The target is the secretion system C-terminal sorting domain-containing protein of Flavobacterium aurantiibacter, possibly a single domain of it: MRFQAENLSTTEVFSNESVLVKKSENLLKVQSELHEITTVEIFDIQGRLIDKKRGLNAREVTFSLSNITQVLLVKVTSNTGATATKKMIW

The starting binder is a 123-residue nanobody, numbered sequentially like the target and not by an antibody scheme: QVQLQESGGGLVQAGGSLRLSCTASGRTSSIDLNGWFRQAPGKEREFVATVIVDSGFTDYADSVKGRFTISRDNAKNTVYLQMNSLKPEDTAVYYCAALVIDRGIYGGFYYYWGQGTQVTVSS

Co-folded model of the target and the binder:
Amino acid sequence: MRFQAENLSTTEVFSNESVLVKKSENLLKVQSELHEITTVEIFDIQGRLIDKKRGLNAREVTFSLSNITQVLLVKVTSNTGATATKKMIW
Amino acid sequence: QVQLQESGGGLVQAGGSLRLSCTASGRTSSIDLNGWFRQAPGKEREFVATVIVDSGFTDYADSVKGRFTISRDNAKNTVYLQMNSLKPEDTAVYYCAALVIDRGIYGGFYYYWGQGTQVTVSS
């Protein structure tokens, strides 16, 4: 049974499901399905900021990171102001 | 909201072993990863070990690699830290942590912490 959402579904939601984060060699790639990305912040497991790009207007953002295995938290902000956070194994 | 309860700390001789446990209650299905941190007197809290709940991936601080093992029993919502070959330098209050990623439109991440359990390693 589908949820019979009211017409309020006209607002697309920038969410964890609409954002993909992946590793390709030493590149961390962030892709957004629904909205342009304005900011990406990368945190380590302790919550310390590792890298940040802001002032963006893109559906894909790439970071070059060293290949030291660790868990990263990737916080992505869209042009609507909504945010999504993804965890990944680097 | 998530509550964490630690157990298993105590006094042990150098070279000995201890196993810490941390049981989660509340909204436990929202936990994305578990971790252990420690704080020795006069030092900042430091990372010890983590496990990602859905993948089982683990990682460790260099100072404990090969001696400590983190594991998780998903059915019991319990995370463990097996500490072997203990050294006096491992003396600290050990904190269990749970990280939750907010999947709403103003997402972020939140840590929840246990009360801590004292581990004292005598020489």

The site consists mainly of target strands bearing Phe43, Val71, Leu73 and the stretch from Gly81 to Ile89, with the loop at Ile45 and Gln46 alongside. The binder covers its nonpolar side chains with framework and CDR residues, forms salt bridges from Asp32 and Asp54 to target Lys87, and hydrogen-bonds to target Thr83 through the CDR3 backbone. All structures here are modeled, so every effect on binding is a prediction, not a measurement. Each candidate is built from and compared with the template, the best design up to that point.

L33M is predicted to leave the binder's hold on the target about as it was. In CDR1, Leu33 rests against target Ile45, and the longer methionine also reaches Val71 and Lys87. The wider contact brings no evident benefit, and the template keeps leucine.

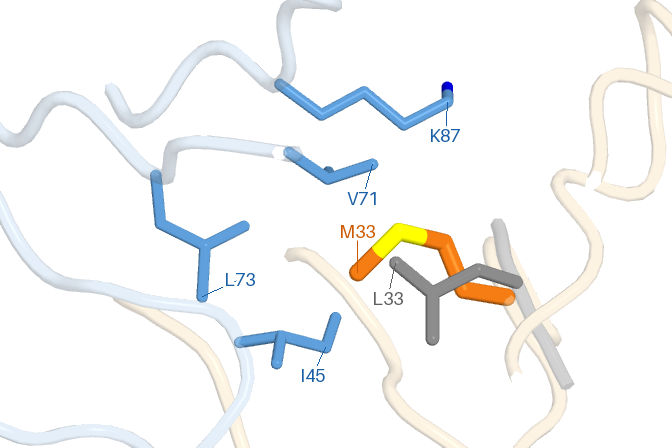
L33M beside target Ile45, Val71, Leu73 and Lys87, with the old side chain gray, the new one orange and target residues blue. In every panel, a dashed line is a polar contact in that particular model; only those that persist from model to model count as bonds in the text.

Against the template, F109P is computed to be far worse and is discarded. Phe109 in CDR3 lies on target Phe43, Leu73 and Thr85, whereas the proline candidate cannot be placed reliably. Proline removes the aromatic ring and restricts the backbone, and either could explain the loss.

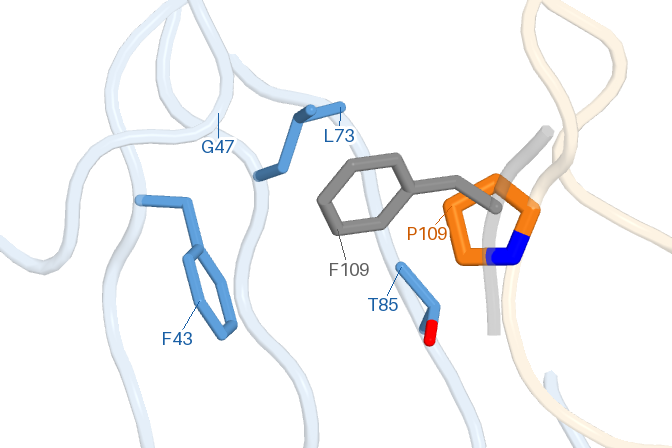
F109P laid onto the earlier design's pose, with target Phe43, Gly47, Leu73 and Thr85.

For G108N, the predicted change in binding is essentially none. Gly108 in CDR3 only grazes target Thr85. Asparagine adds a hydrogen bond to target Lys75, and binder Gly107 gains a backbone hydrogen bond to Thr85. These exposed bonds may do little more than replace bonds to water, and the edit is not kept.

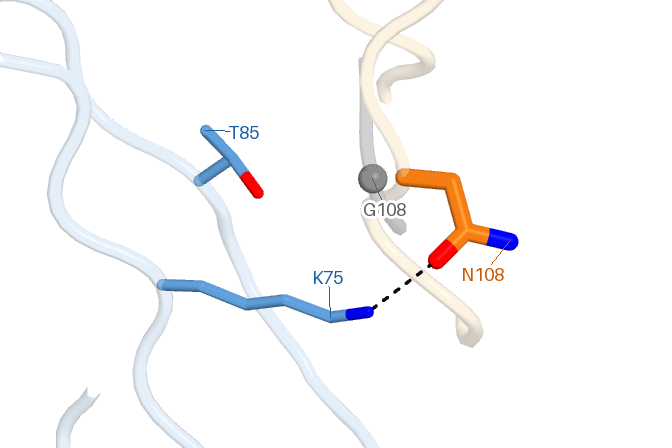
G108N with target Lys75 and Thr85.

T50L tightens the predicted hold on the target. Thr50 in CDR2 scarcely reaches target Ile45 and Val71, while leucine sits against both. A larger, wholly nonpolar side chain probably fills the space beside this hydrophobic pair. The candidate becomes the template.

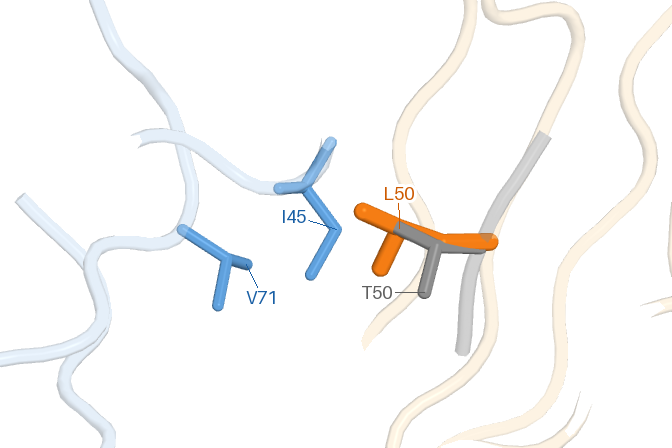
T50L with target Ile45 and Val71.

D32W+R103N comes out far worse in the model. Trp32 in CDR1 contacts target Val71, Leu73 and Lys87 but gives up the aspartate's salt bridge to Lys87. In CDR3, Arg103 touches target Asn16 and lies near the like charge of Lys87, whereas Asn103 hydrogen-bonds to the Thr85 backbone. Binder Phe57 also loses target Val71. The broken salt bridge is a plausible cause, but neither edit is tested alone, and both are dropped.

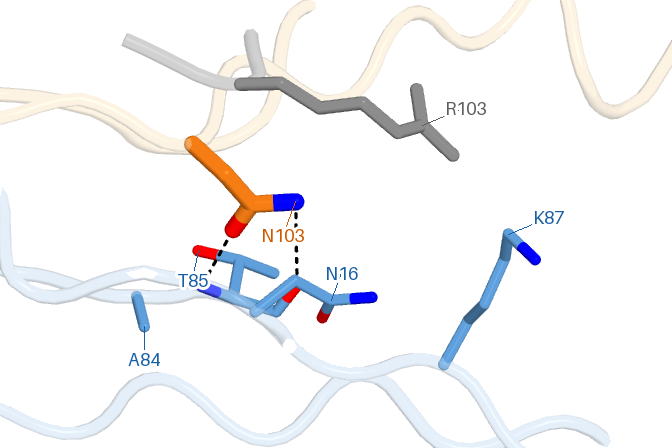
R103N with target Asn16, Ala84, Thr85 and Lys87.

G107Y produces a large decrease in predicted binding and is rejected. Gly107 in CDR3 pairs backbone to backbone with target Thr83. Tyrosine leans on Thr83 and still hydrogen-bonds to it through its own backbone, but the main-chain pairing is gone at both binder positions 107 and 105, and binder Arg103 leaves target Asn16. A bulky ring here seems to disturb the loop's fit along the strand.

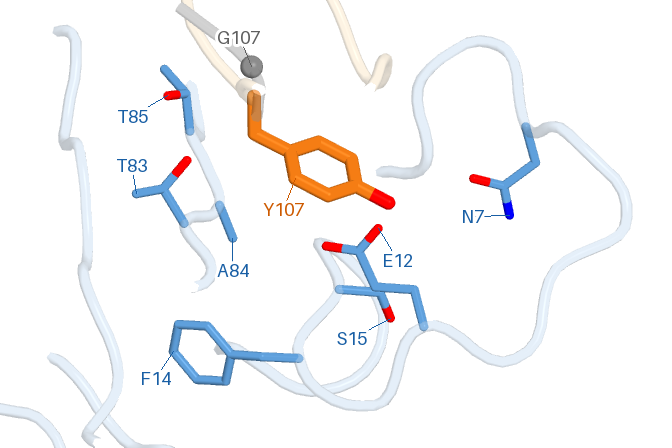
G107Y with target Thr83, Ala84, Thr85 and nearby Glu12, Phe14 and Ser15.

With I105V, the modeled hold on the target is much the same. Ile105 in CDR3 contacts target Val13, and valine contacts Ala82 instead. Both keep the backbone hydrogen bond with target Thr83, which may matter more than the side chain's partner. The template is unchanged.

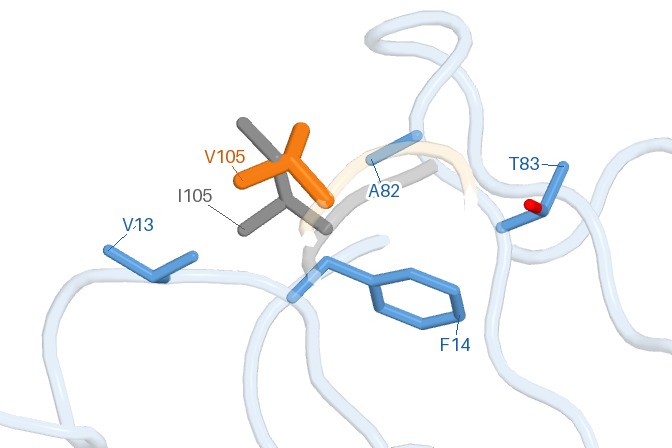
I105V with target Val13, Phe14, Ala82 and Thr83.

Relative to the template, I52Q+Y111W is predicted to be far worse. Ile52 in CDR2 lies against target Lys87 and Ile89, and Tyr111 in CDR3 hydrogen-bonds to the backbone of target Ile45. The candidate has no dependable pose, so its contacts are unknown. Glutamine brings polarity to a largely nonpolar contact and tryptophan lacks the tyrosine hydroxyl, so either might be responsible. Neither is retained.

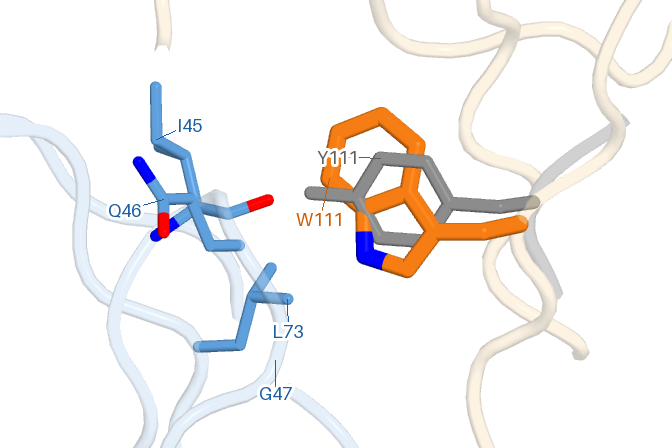
Y111W with target Ile45, Gln46, Gly47 and Leu73.

For G108D, the computed change in binding is an increase. Where glycine only brushes target Thr85, aspartate lies against target Lys75 and forms a salt bridge with it. Since the similarly sized but neutral asparagine made no clear difference, the charge is the likely source of the gain. Asp108 enters the template.

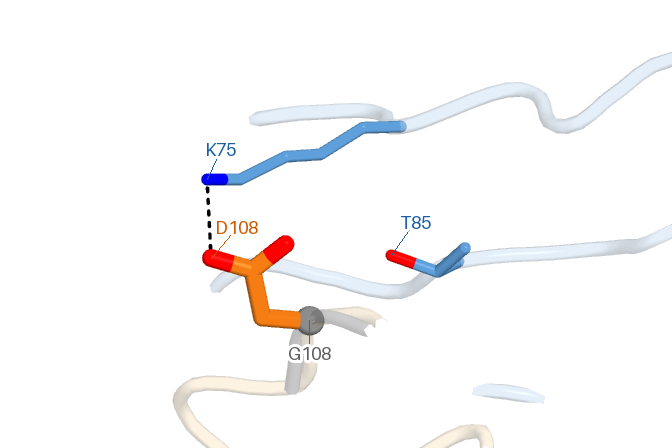
G108D with target Lys75 and Thr85.

D108Y is expected to leave the hold on the target far looser. Tyrosine loses the salt bridge and makes only marginal contact with target Lys75. Binder Tyr106 also comes away from target Gly81 and Ala82, and binder Ile105 moves from target Val13 to Thr11. Lost charge pairing and a shifted loop probably both contribute, and aspartate stays.

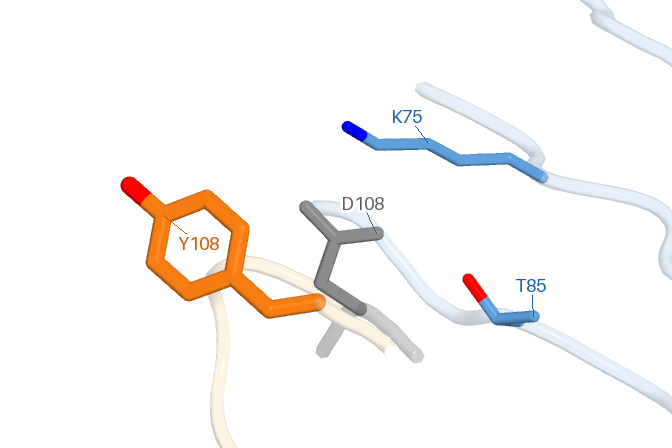
D108Y with target Lys75 and Thr85.

D108E is also modeled as far worse than the template and is set aside. Glutamate keeps the salt bridge to target Lys75 but not aspartate's close packing against it. Binder Tyr106 loses target Gly81 and binder Phe109 loses target Gly47, although binder Gly107 gains a main-chain bond with Thr85. Charge alone appears insufficient, and the extra methylene may force the loop to adjust.

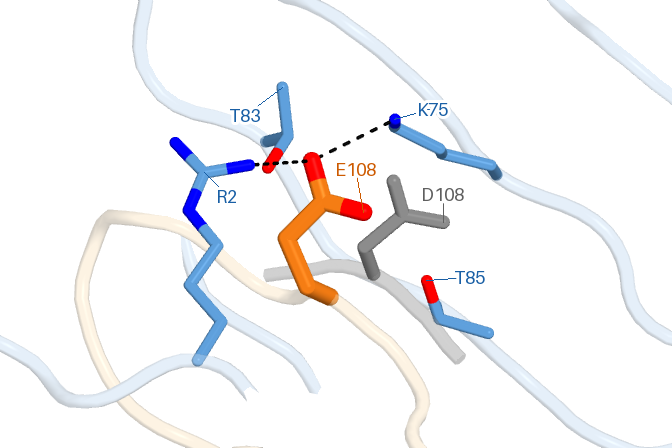
D108E with target Arg2, Lys75, Thr83 and Thr85.

Predicted binding falls sharply with I101W+D108F, which is not kept. In the template, CDR3 residue Ile101 sits against target Thr85 and Lys87, and Asp108 pairs with target Lys75. The model cannot settle on a placement for the candidate. Phenylalanine cannot form the salt bridge and tryptophan may crowd the strand, but their effects cannot be separated.

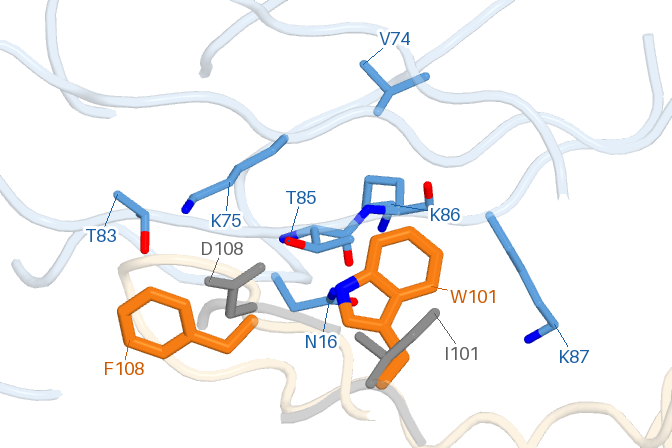
I101W+D108F laid onto the earlier design's pose, with target Lys75, Thr83, Thr85 and Lys87.

I105R+F109W gives a tighter predicted hold and becomes the template. Arg105 keeps the backbone bond with target Thr83 but loses isoleucine's contact with Val13. Trp109 stays on target Phe43 and Leu73, without phenylalanine's contacts to Gly47 and Thr85. The larger ring may cover the hydrophobic patch better, but the contacts do not explain the gain, and neither edit can be credited alone.

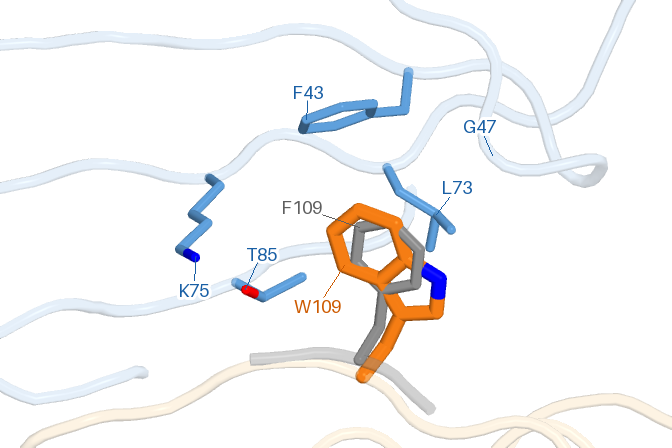
F109W with target Phe43, Gly47, Leu73, Lys75 and Thr85.

Compared with the template, D59N+R103Y is computed to be worse. Asp59 in CDR2 is at the fringe of target Thr69 and Gln70, and asparagine hydrogen-bonds to the Thr69 backbone. Tyr103 keeps the contact with target Asn16 and replaces arginine's like-charge approach to Lys87 with a hydrogen bond. These changes look favorable and leave the decline unexplained. Both edits are dropped.

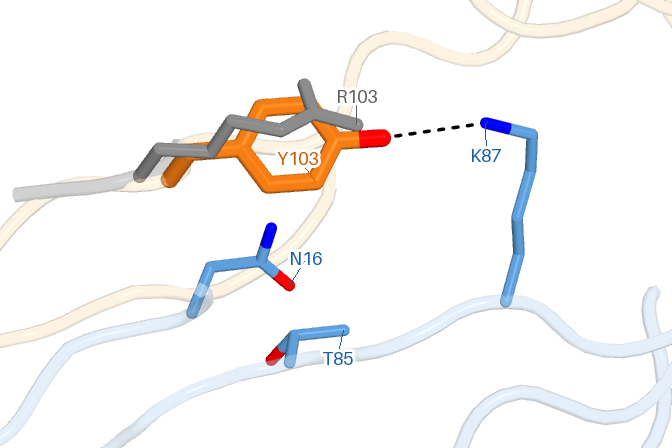
R103Y with target Asn16, Thr85 and Lys87.

The modeled effect of R105G is a decrease in binding, so arginine stays. The backbone bond with target Thr83 survives, but binder Arg103 loses target Asn16 and binder Tyr106 loses target Gly81 and Ala82, while binder Trp109 gains Lys75. Glycine may make the loop too flexible to hold these neighbors in place.

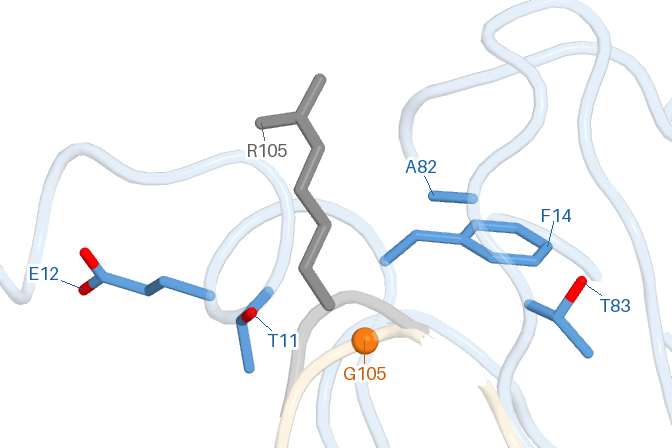
R105G with target Glu12, Phe14, Ala82 and Thr83.

S55E leaves the predicted hold about where it was. Serine and glutamate at this CDR2 position both make only glancing contact with target Ile89, and the added charge finds no partner. The template keeps serine.

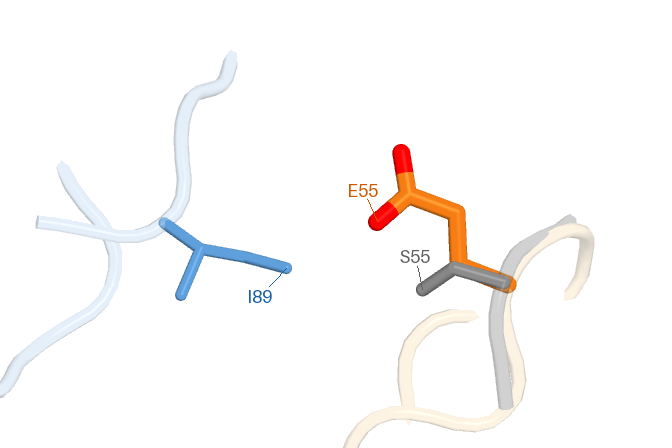
S55E with target Ile89.

R105K+Y106T is computed to be roughly equivalent to the template and is not adopted. Lys105 lacks arginine's backbone bond with target Thr83 and has no stable contact, while Thr106 trades tyrosine's packing against target Gly81 and Ala82 for a light touch on Thr83. Binder Gly107 loses its bonds to Thr83 but pairs with the Thr85 backbone, which may compensate.

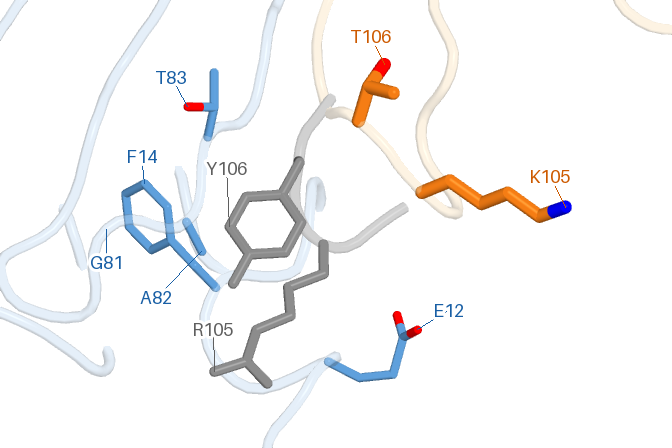
R105K+Y106T with target Glu12, Phe14, Gly81, Ala82 and Thr83.

For R105P, there is no clear change in predicted binding, and the template stands. Proline keeps the backbone bond with target Thr83, presumably through its carbonyl. Tolerance of proline but not glycine suggests that limited flexibility matters more here than arginine's charge.

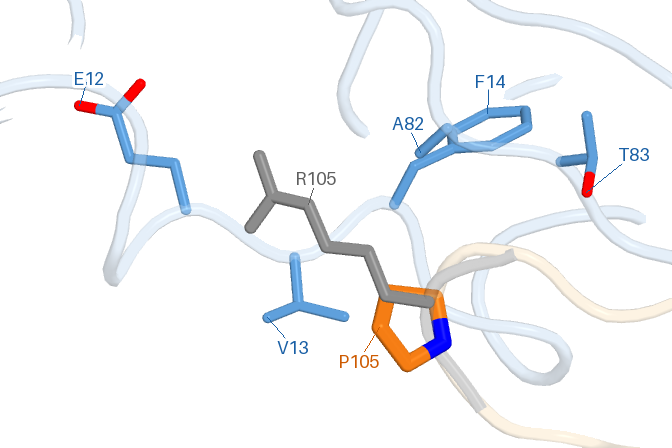
R105P with target Glu12, Val13, Phe14, Ala82 and Thr83.

The best design carries T50L+I105R+G108D+F109W, has a confidently modeled interface, and is predicted to bind far better than the starting nanobody: QVQLQESGGGLVQAGGSLRLSCTASGRTSSIDLNGWFRQAPGKEREFVALVIVDSGFTDYADSVKGRFTISRDNAKNTVYLQMNSLKPEDTAVYYCAALVIDRGRYGDWYYYWGQGTQVTVSS

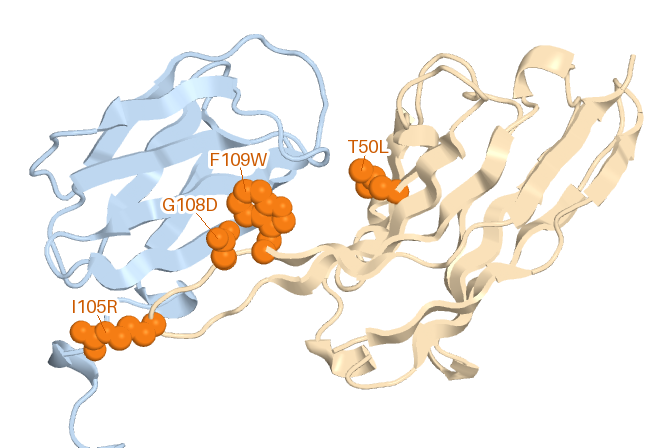
The whole final complex, with the target pale blue, the binder pale orange and the side chains that differ from the start as orange spheres.

The predictions favor a binder that covers the target's hydrophobic surface and pairs acidic residues with its lysines. Binder Leu50 suits target Ile45 and Val71, and an aromatic residue at binder position 109 suits target Phe43 and Leu73, with tryptophan favored only as tested alongside Arg105. Binder Phe37, Phe47, Ile52, Phe57, Leu99, Ile101 and Tyr111 complete the packing, though none is varied alone. Target Lys75 is best met by aspartate at binder position 108, while binder Asp32 and Asp54 pair with target Lys87. Along target Thr83 and Thr85, the models favor CDR3 backbone hydrogen bonds, with glycine kept at binder position 107. Binder position 105 accepts varied side chains, and the substitutions at 33 and 55 make little difference.

The edits to avoid in the binder are proline at 109, glycine at 105, a bulky ring at 107, and glutamate or an aromatic residue at 108. Replacements at 32, 52, 59, 101, 103 and 111 are disfavored only as parts of paired edits, so their individual costs remain uncertain.